# Designing a nanobody against an HxlR-type helix-turn-helix protein

The target is a protein from Alphaproteobacteria that contains an HxlR-type helix-turn-helix domain. The sequence used here may cover only part of it.

Target sequence: MTQDERRNCPIQRASNVMGDQWSLLILREFFLEGARRFQDLQDVLKVSPNTLSARLRKLEEGGVLERRKYSQNPPRWEYHLTKSGDALAPMMAALRIWGSAHTPDLPGQGK

The binder is a 113-residue nanobody, numbered sequentially along its chain rather than by an antibody scheme.

Starting sequence: QVQLQESGGGLVQPGGSLRLSCAASGTIEGIRRMGWYRQAPGKERELVASIFNNGFKLYAESVEGRFTISRDNVKNTLYLQMNSLKPEDTAMYYCRDFSSRSWGQGTQVTVSS

Modelled complex:
């Protein structure tokens, strides 16, 4: 495989969209809860607003998430998985299965 | 555009079983993911299980191994088979289409002696 073929690999292209810790944890929240607001994600993930904003933009530009208005006065927005985002469900499940089987529970805190 | 109708709730003893149904009608071609939520008195509504068009299923930890979500694409009906029911499963159960903001009216499940 040439360097050009490596850069154009579908796994590489997918990784560029969602292949980091925060993107995967953001996706986890959508698969657990459905639509999420920026504040909901910030509260759960305890990530800086700049990091969260950058990851949400990346997922949106990559077609995985979209914003929808849920309130008029004042206008308020929430994020939703797209059809493309839904297609990530098998990958997320495989990641959970692997994590359960191959990584230990954190010390002192079962469940 | 999507109408959802739940049924199958009731009163059951601990250890018992119930099967919930949710009939979907209207513009159902856009449905990609459906699920069941529940809300107990004084608690927030929580996702119990969901199923995607490709058949992939997700469950809350509290119900995994006891509940089974399924979908009949011919009847356009979502099911929740609930086994080994516990008092903690007592709640109003709601069907949802994730693509729209559609909810059903809910069906009550009560697990009591």
């Amino acid at each position: 495989m040439t360097q050009d073929e490596r850069r154009n690999c579908p796994i590489q292209r997918a990784s560029n969209v969602m292949g980091d810790q925060w993107s995967l944890l953001i996706l986890r929240e959508f698969f657990l809860e459905g639509a999420r607001r920026f504040q909901d994600l910030q509260d759960v993930l305890k990530v800086s607003p700049n990091t969260l904003s950058a990851r949400l933009r990346k997922l949106e530009e990559g077609g995985v998430l979209e914003r929808r208005k849920y309130s008029q006065n004042p206008p308020r927005w929430e994020y939703h998985l797209t059809k493309s985002g839904d297609a990530l469900a098998p990958m997320m499940a495989a990641l959970r299965i692997w994590g359960s089987a191959h990584t230990p529970d954190l010390p002192g805190q079962g469940k | 555009q999507v109408q959802l109708q739940e049924s199958g709730g009731g009163l059951v003893q601990p250890g018992g079983s119930l099967r919930l149904s949710c009939a979907a009608s209207g513009t159902i071609e856009g449905i990609r993911r459906m699920g069941w939520y529940r809300q107990a008195p004084g608690k927030e509504r929580e996702l119990v299980a969901s199923i995607f068009n490709n058949g992939f299923k997700l469950y809350a930890e509290s119900v995994e191994g006891r509940f089974t979500i399924s979908r009949d694409n011919v009847k356009n009906t979502l099911y929740l088979q609930m086994n080994s029911l516990k008092p903690e499963d007592t709640a109003m159960y709601y069907c949802r289409d994730f693509s729209s903001r559609s909810w059903g009216q809910g069906t009550q499940v009560t697990v009591s002696s």

The target's site comprises helical residues F30 to E33, K83, D86, A89, P90, A93 and R96, strand residues R68, H80 and L81, and loop residues G34, A35 and T82. It offers aromatic rings and small nonpolar side chains alongside charges of both signs.

Every structure and binding outcome here comes from computation, not experiment. Each candidate carries replacements in the nanobody and is compared with the incumbent, the best design so far. The starting design has no reliable bound pose.

## Candidate 1

Replacing R with Q at position 33 (CDR1) and N with S at position 54 (CDR2) is a predicted gain for binding. Q33 brushes the target's F30, F31 and L81, while S54 makes no consistent contact. With no earlier pose for comparison, these contacts do not explain the gain. Both replacements enter the new incumbent.

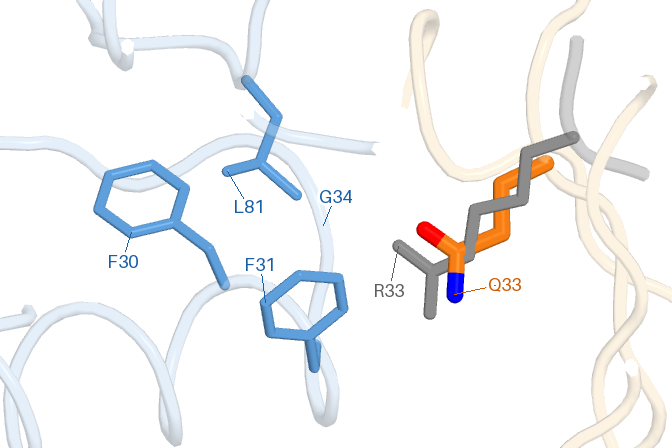
R to Q at position 33 is shown with target F30, F31, G34 and L81, the old side chain in gray, the new in orange and the target in blue. These views use one predicted model apiece and draw its polar contacts as dashes; only those that persist from model to model count as bonds in the text.

## Candidate 2

F to H at position 98 and S to K at position 99, both in CDR3, seem to hurt predicted binding badly. In the incumbent, F98 lies against target E33 and G34 and forms a backbone-to-backbone hydrogen bond with A35, while S99 grazes A35 and H80. The candidate has no reliable pose and is discarded. The smaller, more polar histidine may cover this loop less well.

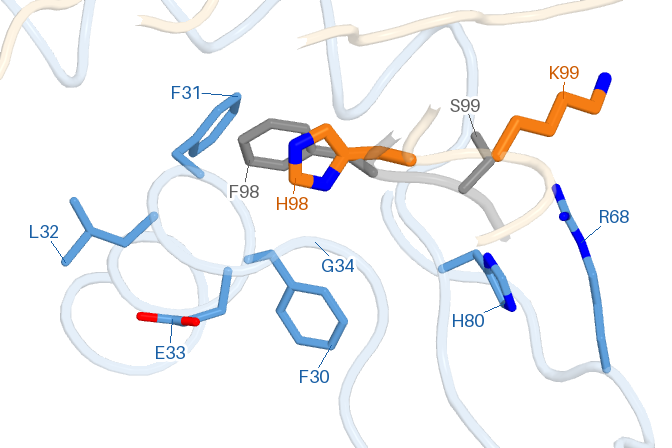
F to H at position 98 and S to K at position 99 appear with target F30 to G34, R68 and H80.

## Candidate 3

With F to Y at position 98 and S to A at position 99, predicted affinity goes down. Tyrosine adds a hydroxyl to the ring resting on target E33 and G34, and alanine removes one from a marginal contact. Even these modest changes leave the pose uncertain, so the incumbent stands.

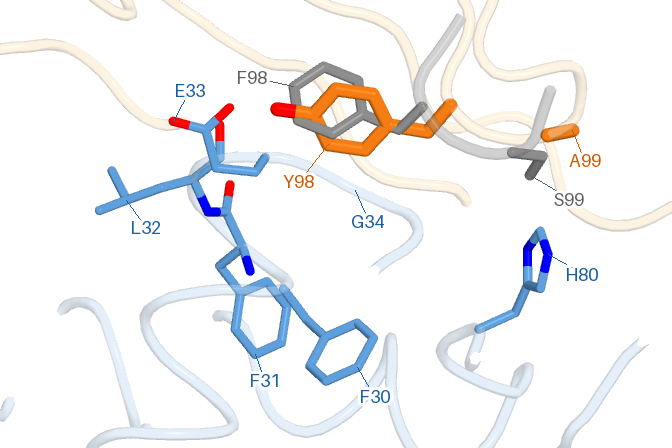
F to Y at position 98 and S to A at position 99 are overlaid on the incumbent's pose beside target F30 to G34 and H80.

## Candidate 4

In the variant with L to P at position 58, Y to L at position 59 and F to Y at position 98, modelled recognition of the target is far poorer. In the incumbent's CDR2, L58 contacts target F31 and the backbone of Y59 hydrogen-bonds to target R96. Proline could distort this stretch, although Y98 has already appeared in a losing candidate. No dependable pose remains, and nothing is kept.

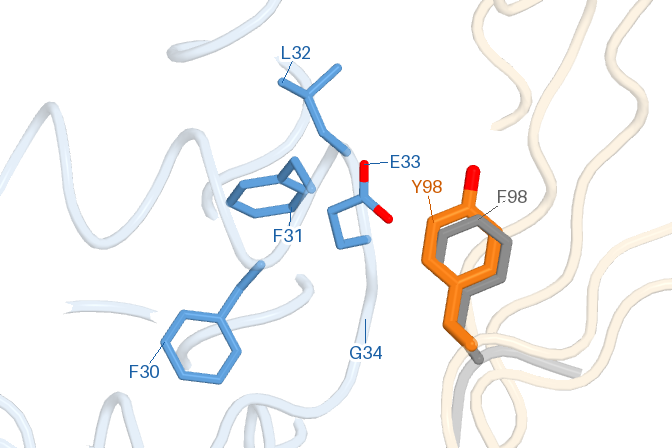
F to Y at position 98 is drawn with target F30 to G34.

## Candidate 5

R to Y at position 96 and R to D at position 101, both in CDR3, give a much worse predicted binder. The nanobody's R96 engages target E33 through a salt bridge and a hydrogen bond to its backbone, despite lying near target R36. R101 pairs with target D40 and E78 but sits close to R36 and R37. Removing both arginines sacrifices attraction as well as repulsion, and the pose becomes unreliable. The incumbent stays.

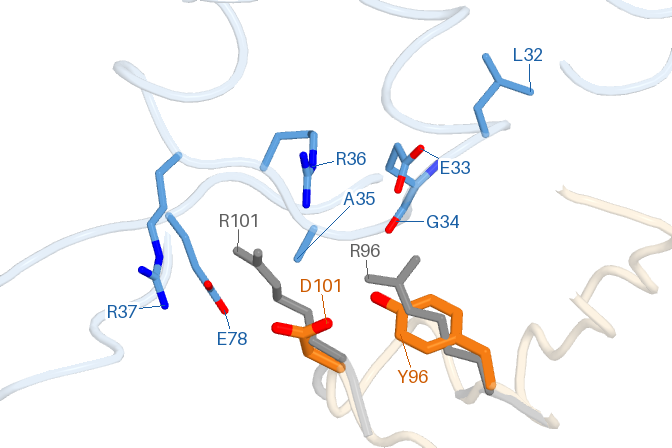
R to Y at position 96 and R to D at position 101 are overlaid on the incumbent's pose near target L32 to R37 and E78.

## Candidate 6

F to L at position 52 (CDR2) with S to R at position 99 is a large predicted loss for binding. The F52 ring rests on target F31, D86 and A89, a surface that leucine may cover less completely. Arginine also puts bulk and positive charge where serine makes only light contact. The candidate yields no trustworthy pose and is dropped.

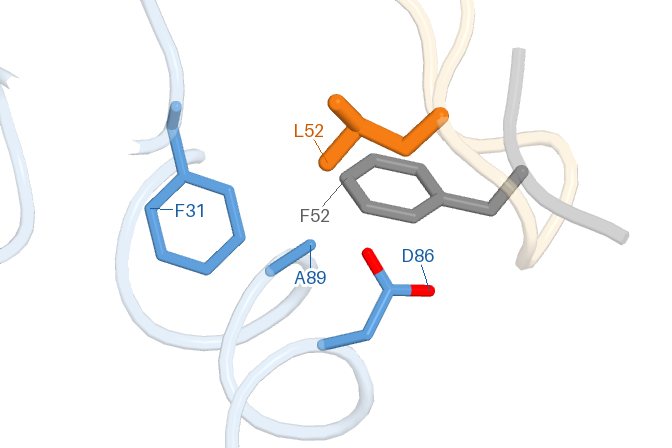
F to L at position 52 is shown against target F31, D86 and A89.

## Candidate 7

Three CDR2 replacements, F to G at position 52, F to Y at position 56 and L to I at position 58, appear to weaken predicted binding severely. The incumbent's F52, F56 and L58 form a hydrophobic patch, with F56 covering target A89, P90 and A93. Glycine removes a whole ring from this patch, a plausible reason for the uncertain pose, though the subtler changes may contribute. None is retained.

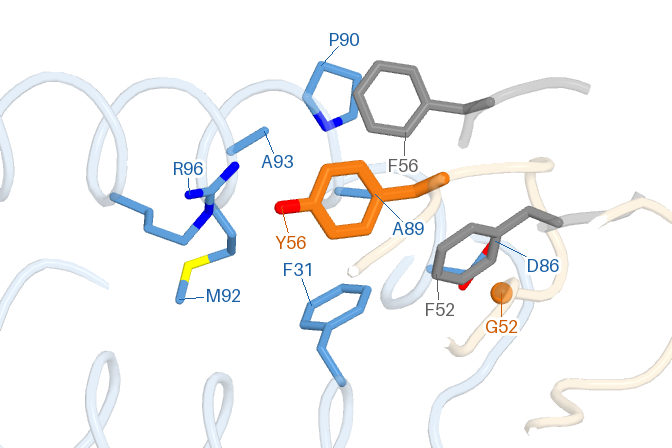
F to G at position 52 and F to Y at position 56 appear with target F31, D86, A89, P90, A93 and R96.

## Candidate 8

After F to I at position 52 and Y to W at position 59, computed affinity falls sharply. Isoleucine is hydrophobic but offers target F31 no flat aromatic face. Position 59 binds target R96 through its backbone, so tryptophan's effect there is harder to judge. The pose is unreliable and the incumbent is unchanged.

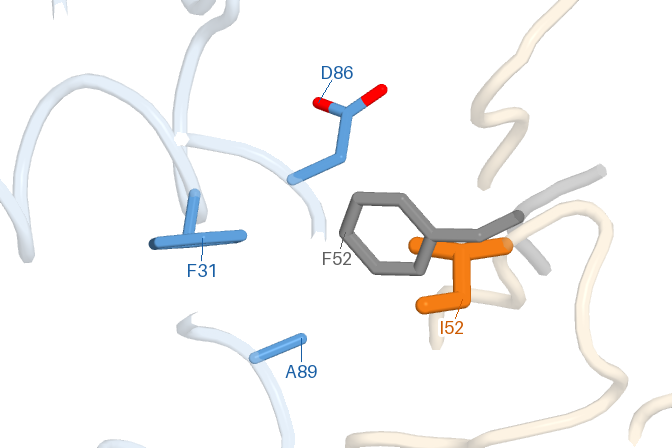
F to I at position 52 is drawn beside target F31, D86 and A89.

## Candidate 9

With N to S at position 53 (CDR2) and R to D at position 101, predicted recognition is better. Position 53 has no consistent contact before or after. D101 makes none either, giving up the salt bridges to target D40 and E78 but ending the close approach of like charges at R36 and R37. The nanobody's R96 also ends its approach to R36 and loses its salt bridge to E33, and F98 no longer rests on E33.

Relief of repulsion may outweigh these losses, though S53 could contribute. Both replacements are carried forward. Since D101 is tolerated here, suspicion for candidate 5 shifts toward Y96.

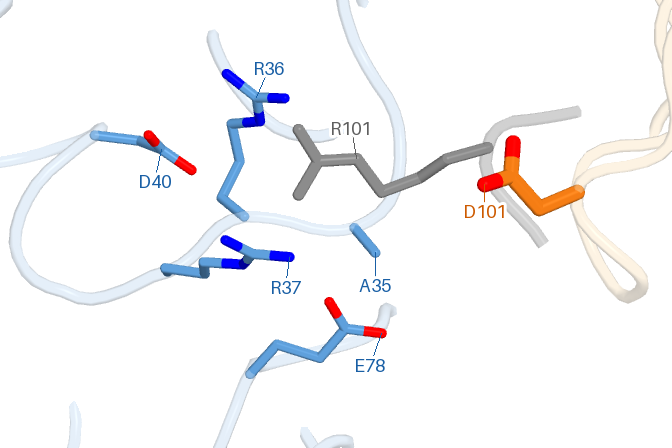
R to D at position 101 is shown with target A35, R36, R37, D40 and E78.

## Candidate 10

R to K at position 32, Q to L at position 33 and R to Y at position 96 make a far worse binder in the model. In CDR1, R32 forms a salt bridge with target D86, lies against K83 and hydrogen-bonds to the backbone of L81 and T82, despite the nearby positive R68. Lysine keeps the charge but lacks arginine's spread of hydrogen-bond donors. Q33 only grazes target F31 and D86, while Y96 again removes the arginine that binds the E33 backbone. Lacking a reliable pose, the candidate is set aside.

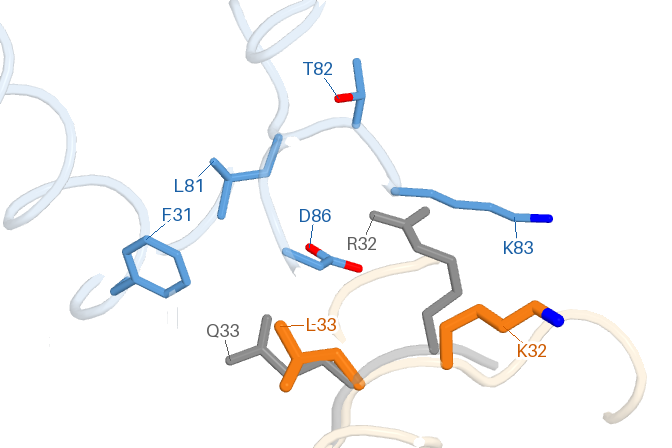
R to K at position 32 and Q to L at position 33 are overlaid on the incumbent's pose with target F31, L81 to K83 and D86.

## Candidate 11

R to Y at position 32, F to Y at position 52 and F to I at position 56 together are a major loss for predicted binding. They remove the charge paired with target D86, add a hydroxyl to the ring on F31, and take away the ring over P90. Any of these could unsettle the pose, which is now uncertain. The incumbent holds.

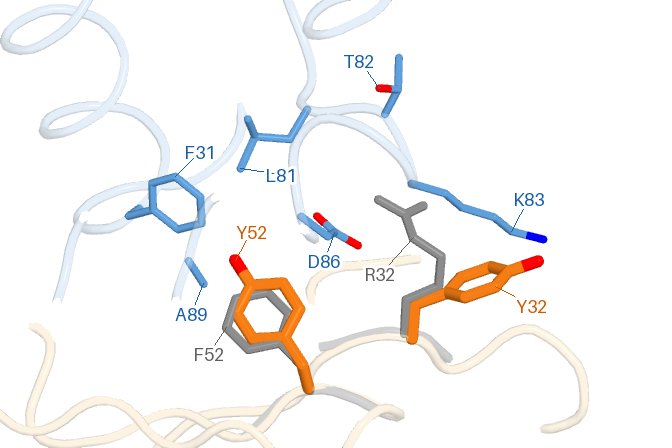
R to Y at position 32 and F to Y at position 52 are overlaid on the incumbent's pose near target F31, L81 to K83, D86 and A89.

## Candidate 12

F to K at position 52, R to K at position 96 and S to Y at position 99 seem very damaging to modelled binding. K52 brings charge to a largely nonpolar contact, and K96 may not reproduce arginine's bond to the target's E33 backbone. Tyrosine enlarges a residue that now grazes target R68. No dependable pose results, and all three are rejected.

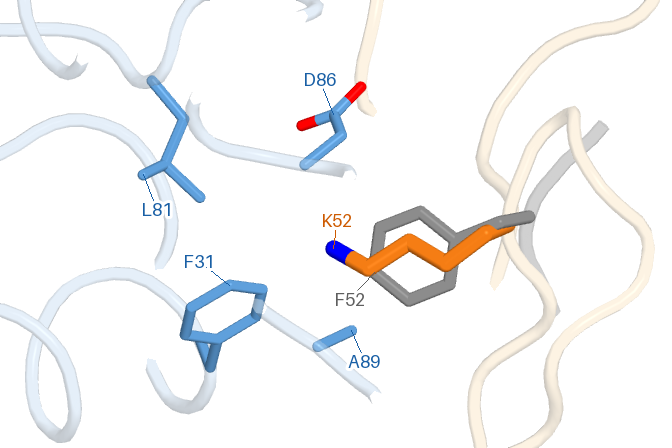
F to K at position 52 is overlaid on the incumbent's pose beside target F31, L81, D86 and A89.

## Candidate 13

With Q to R at position 33, S to D at position 99 and D to N at position 101, predicted affinity rises sharply. Where glutamine only brushes the surface, the restored R33 lies against target F31 and hydrogen-bonds to the backbone of F30 and F31. D99 turns a glancing contact with target R68 into a salt bridge and a hydrogen bond from its own backbone. Position 101 still makes no consistent contact.

The new bonds probably explain the gain, although their shares cannot be separated. R33's return also cautions against crediting glutamine for candidate 1. This design becomes the incumbent.

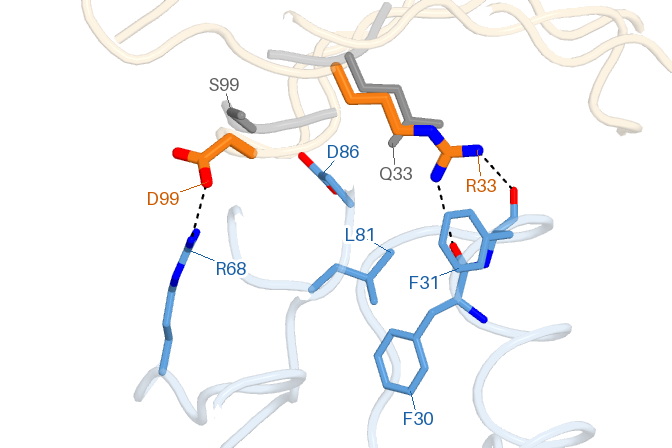
Q to R at position 33 and S to D at position 99 appear with target F30, F31, R68, L81 and D86.

## Candidate 14

In the variant with R to I at position 96 and F to I at position 98, computed recognition is much poorer. I96 loses the hydrogen bond to the target's E33 backbone, and I98 only skims G34, where phenylalanine sits snugly. The nanobody's framework Y37 shifts its hydrogen bond from the backbone of target L32 to that of E33, while R32 and L58 gain packing against target T82 and F31, respectively. These adjustments apparently cannot offset the weakened CDR3 contacts, and the incumbent remains.

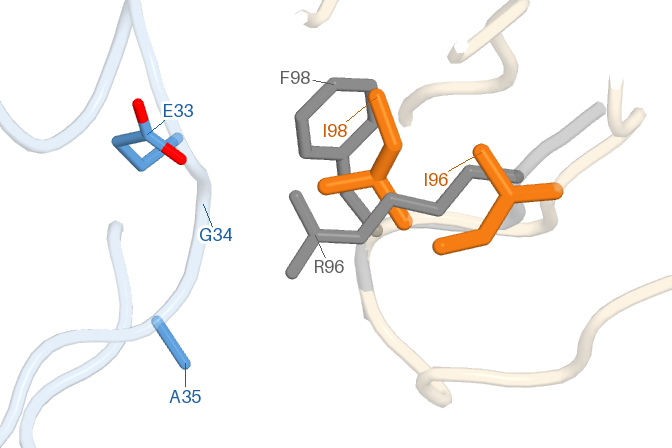
R to I at position 96 and F to I at position 98 are shown with target E33, G34 and A35.

## Candidate 15

R to T at position 33 and F to S at position 98 produce a much weaker predicted binder. Threonine is probably too short to reach the backbone of target F30 and F31, and serine has no ring to lay over G34. The pose is no longer reliable, and neither replacement is kept.

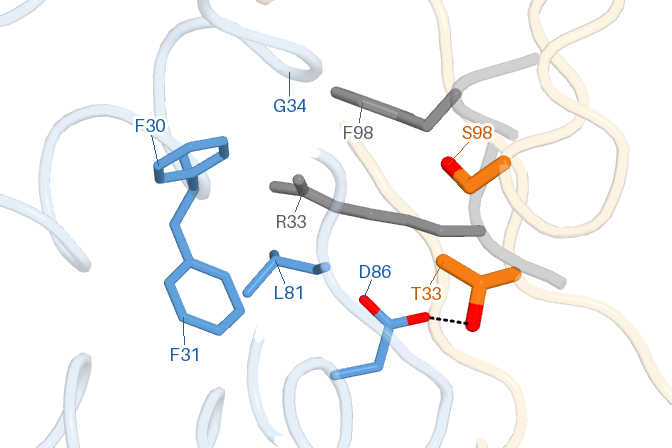
R to T at position 33 and F to S at position 98 are drawn with target F30, F31, G34, L81 and D86.

## Candidate 16

F to D at position 52 with L to P at position 58 is a steep predicted loss for binding. Aspartate replaces the ring on target F31 with a negative charge that may repel D86. Proline constrains the backbone where leucine now contacts target A93. The candidate has no convincing pose and is discarded.

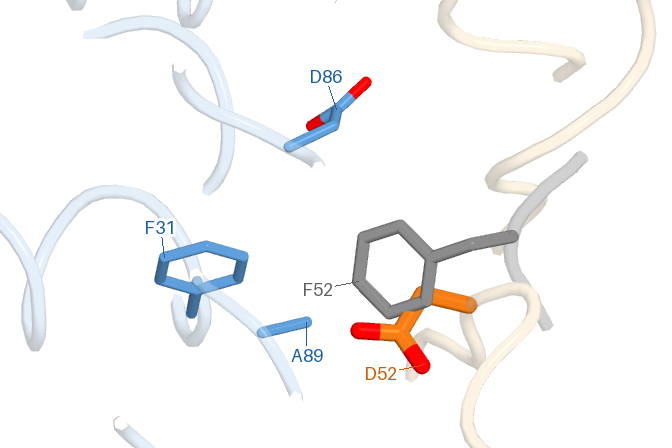
F to D at position 52 is shown beside target F31, D86 and A89.

## Candidate 17

F to W at position 52, L to F at position 58 and D to Y at position 99 seem to hurt predicted binding. W52 retains the contacts with target F31, D86 and A89, and F58 trades A93 for target F31 and R96. Y99 keeps its backbone hydrogen bond to target R68 but substitutes packing for the salt bridge. The nanobody's R33 also loses its packing on F31. The larger rings are accommodated, but apparently do not repay the lost interactions. The incumbent stands.

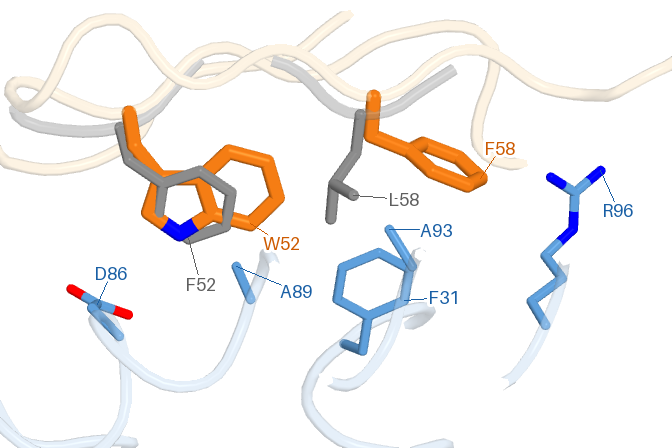
F to W at position 52 and L to F at position 58 appear with target F31, D86, A89, A93 and R96.

## The resulting design

Candidate 13 is the best overall, with a confidently modelled interface and far better predicted binding than the start. Its net replacements are N to S at positions 53 and 54, S to D at position 99 and R to N at position 101.

Final sequence: QVQLQESGGGLVQPGGSLRLSCAASGTIEGIRRMGWYRQAPGKERELVASIFSSGFKLYAESVEGRFTISRDNVKNTLYLQMNSLKPEDTAMYYCRDFDSNSWGQGTQVTVSS

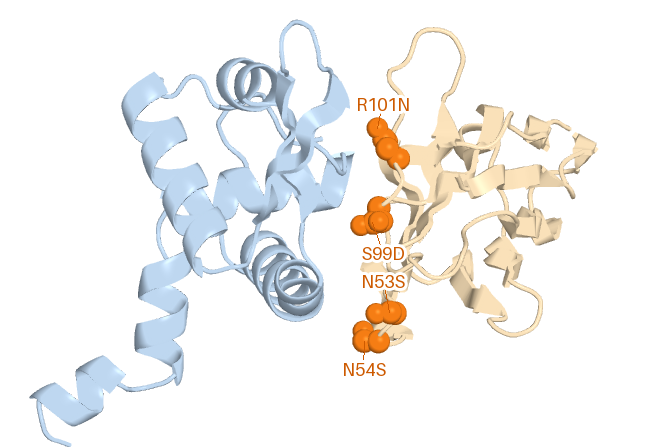
The final complex shows the target in pale blue, the nanobody in pale orange and the side chains that differ from the start as orange spheres.

## What the target asks of a binder

The predictions favor a hydrophobic CDR2 patch: F52 on target F31, D86 and A89, F56 over A89, P90 and A93, and L58 against A93. In CDR3, they favor the F98 ring over target G34.

Around this packing, the preferred side chains meet the target's backbone and complement its charges. The nanobody's R32 binds the L81 backbone and D86, R33 the F30 and F31 backbone, framework Y37 the L32 backbone, and R96 the E33 backbone. An acidic residue at position 99 pairs with target R68.

Because every candidate combines replacements, each positional preference is an inference. With that caution, the predictions argue against small, aliphatic or charged residues at position 52, proline at 58, any departure from phenylalanine tried at 98, and removing the arginines at 32 or 96. They also disfavor positive charge at position 99, near target R68, and at position 101, near target R36 and R37.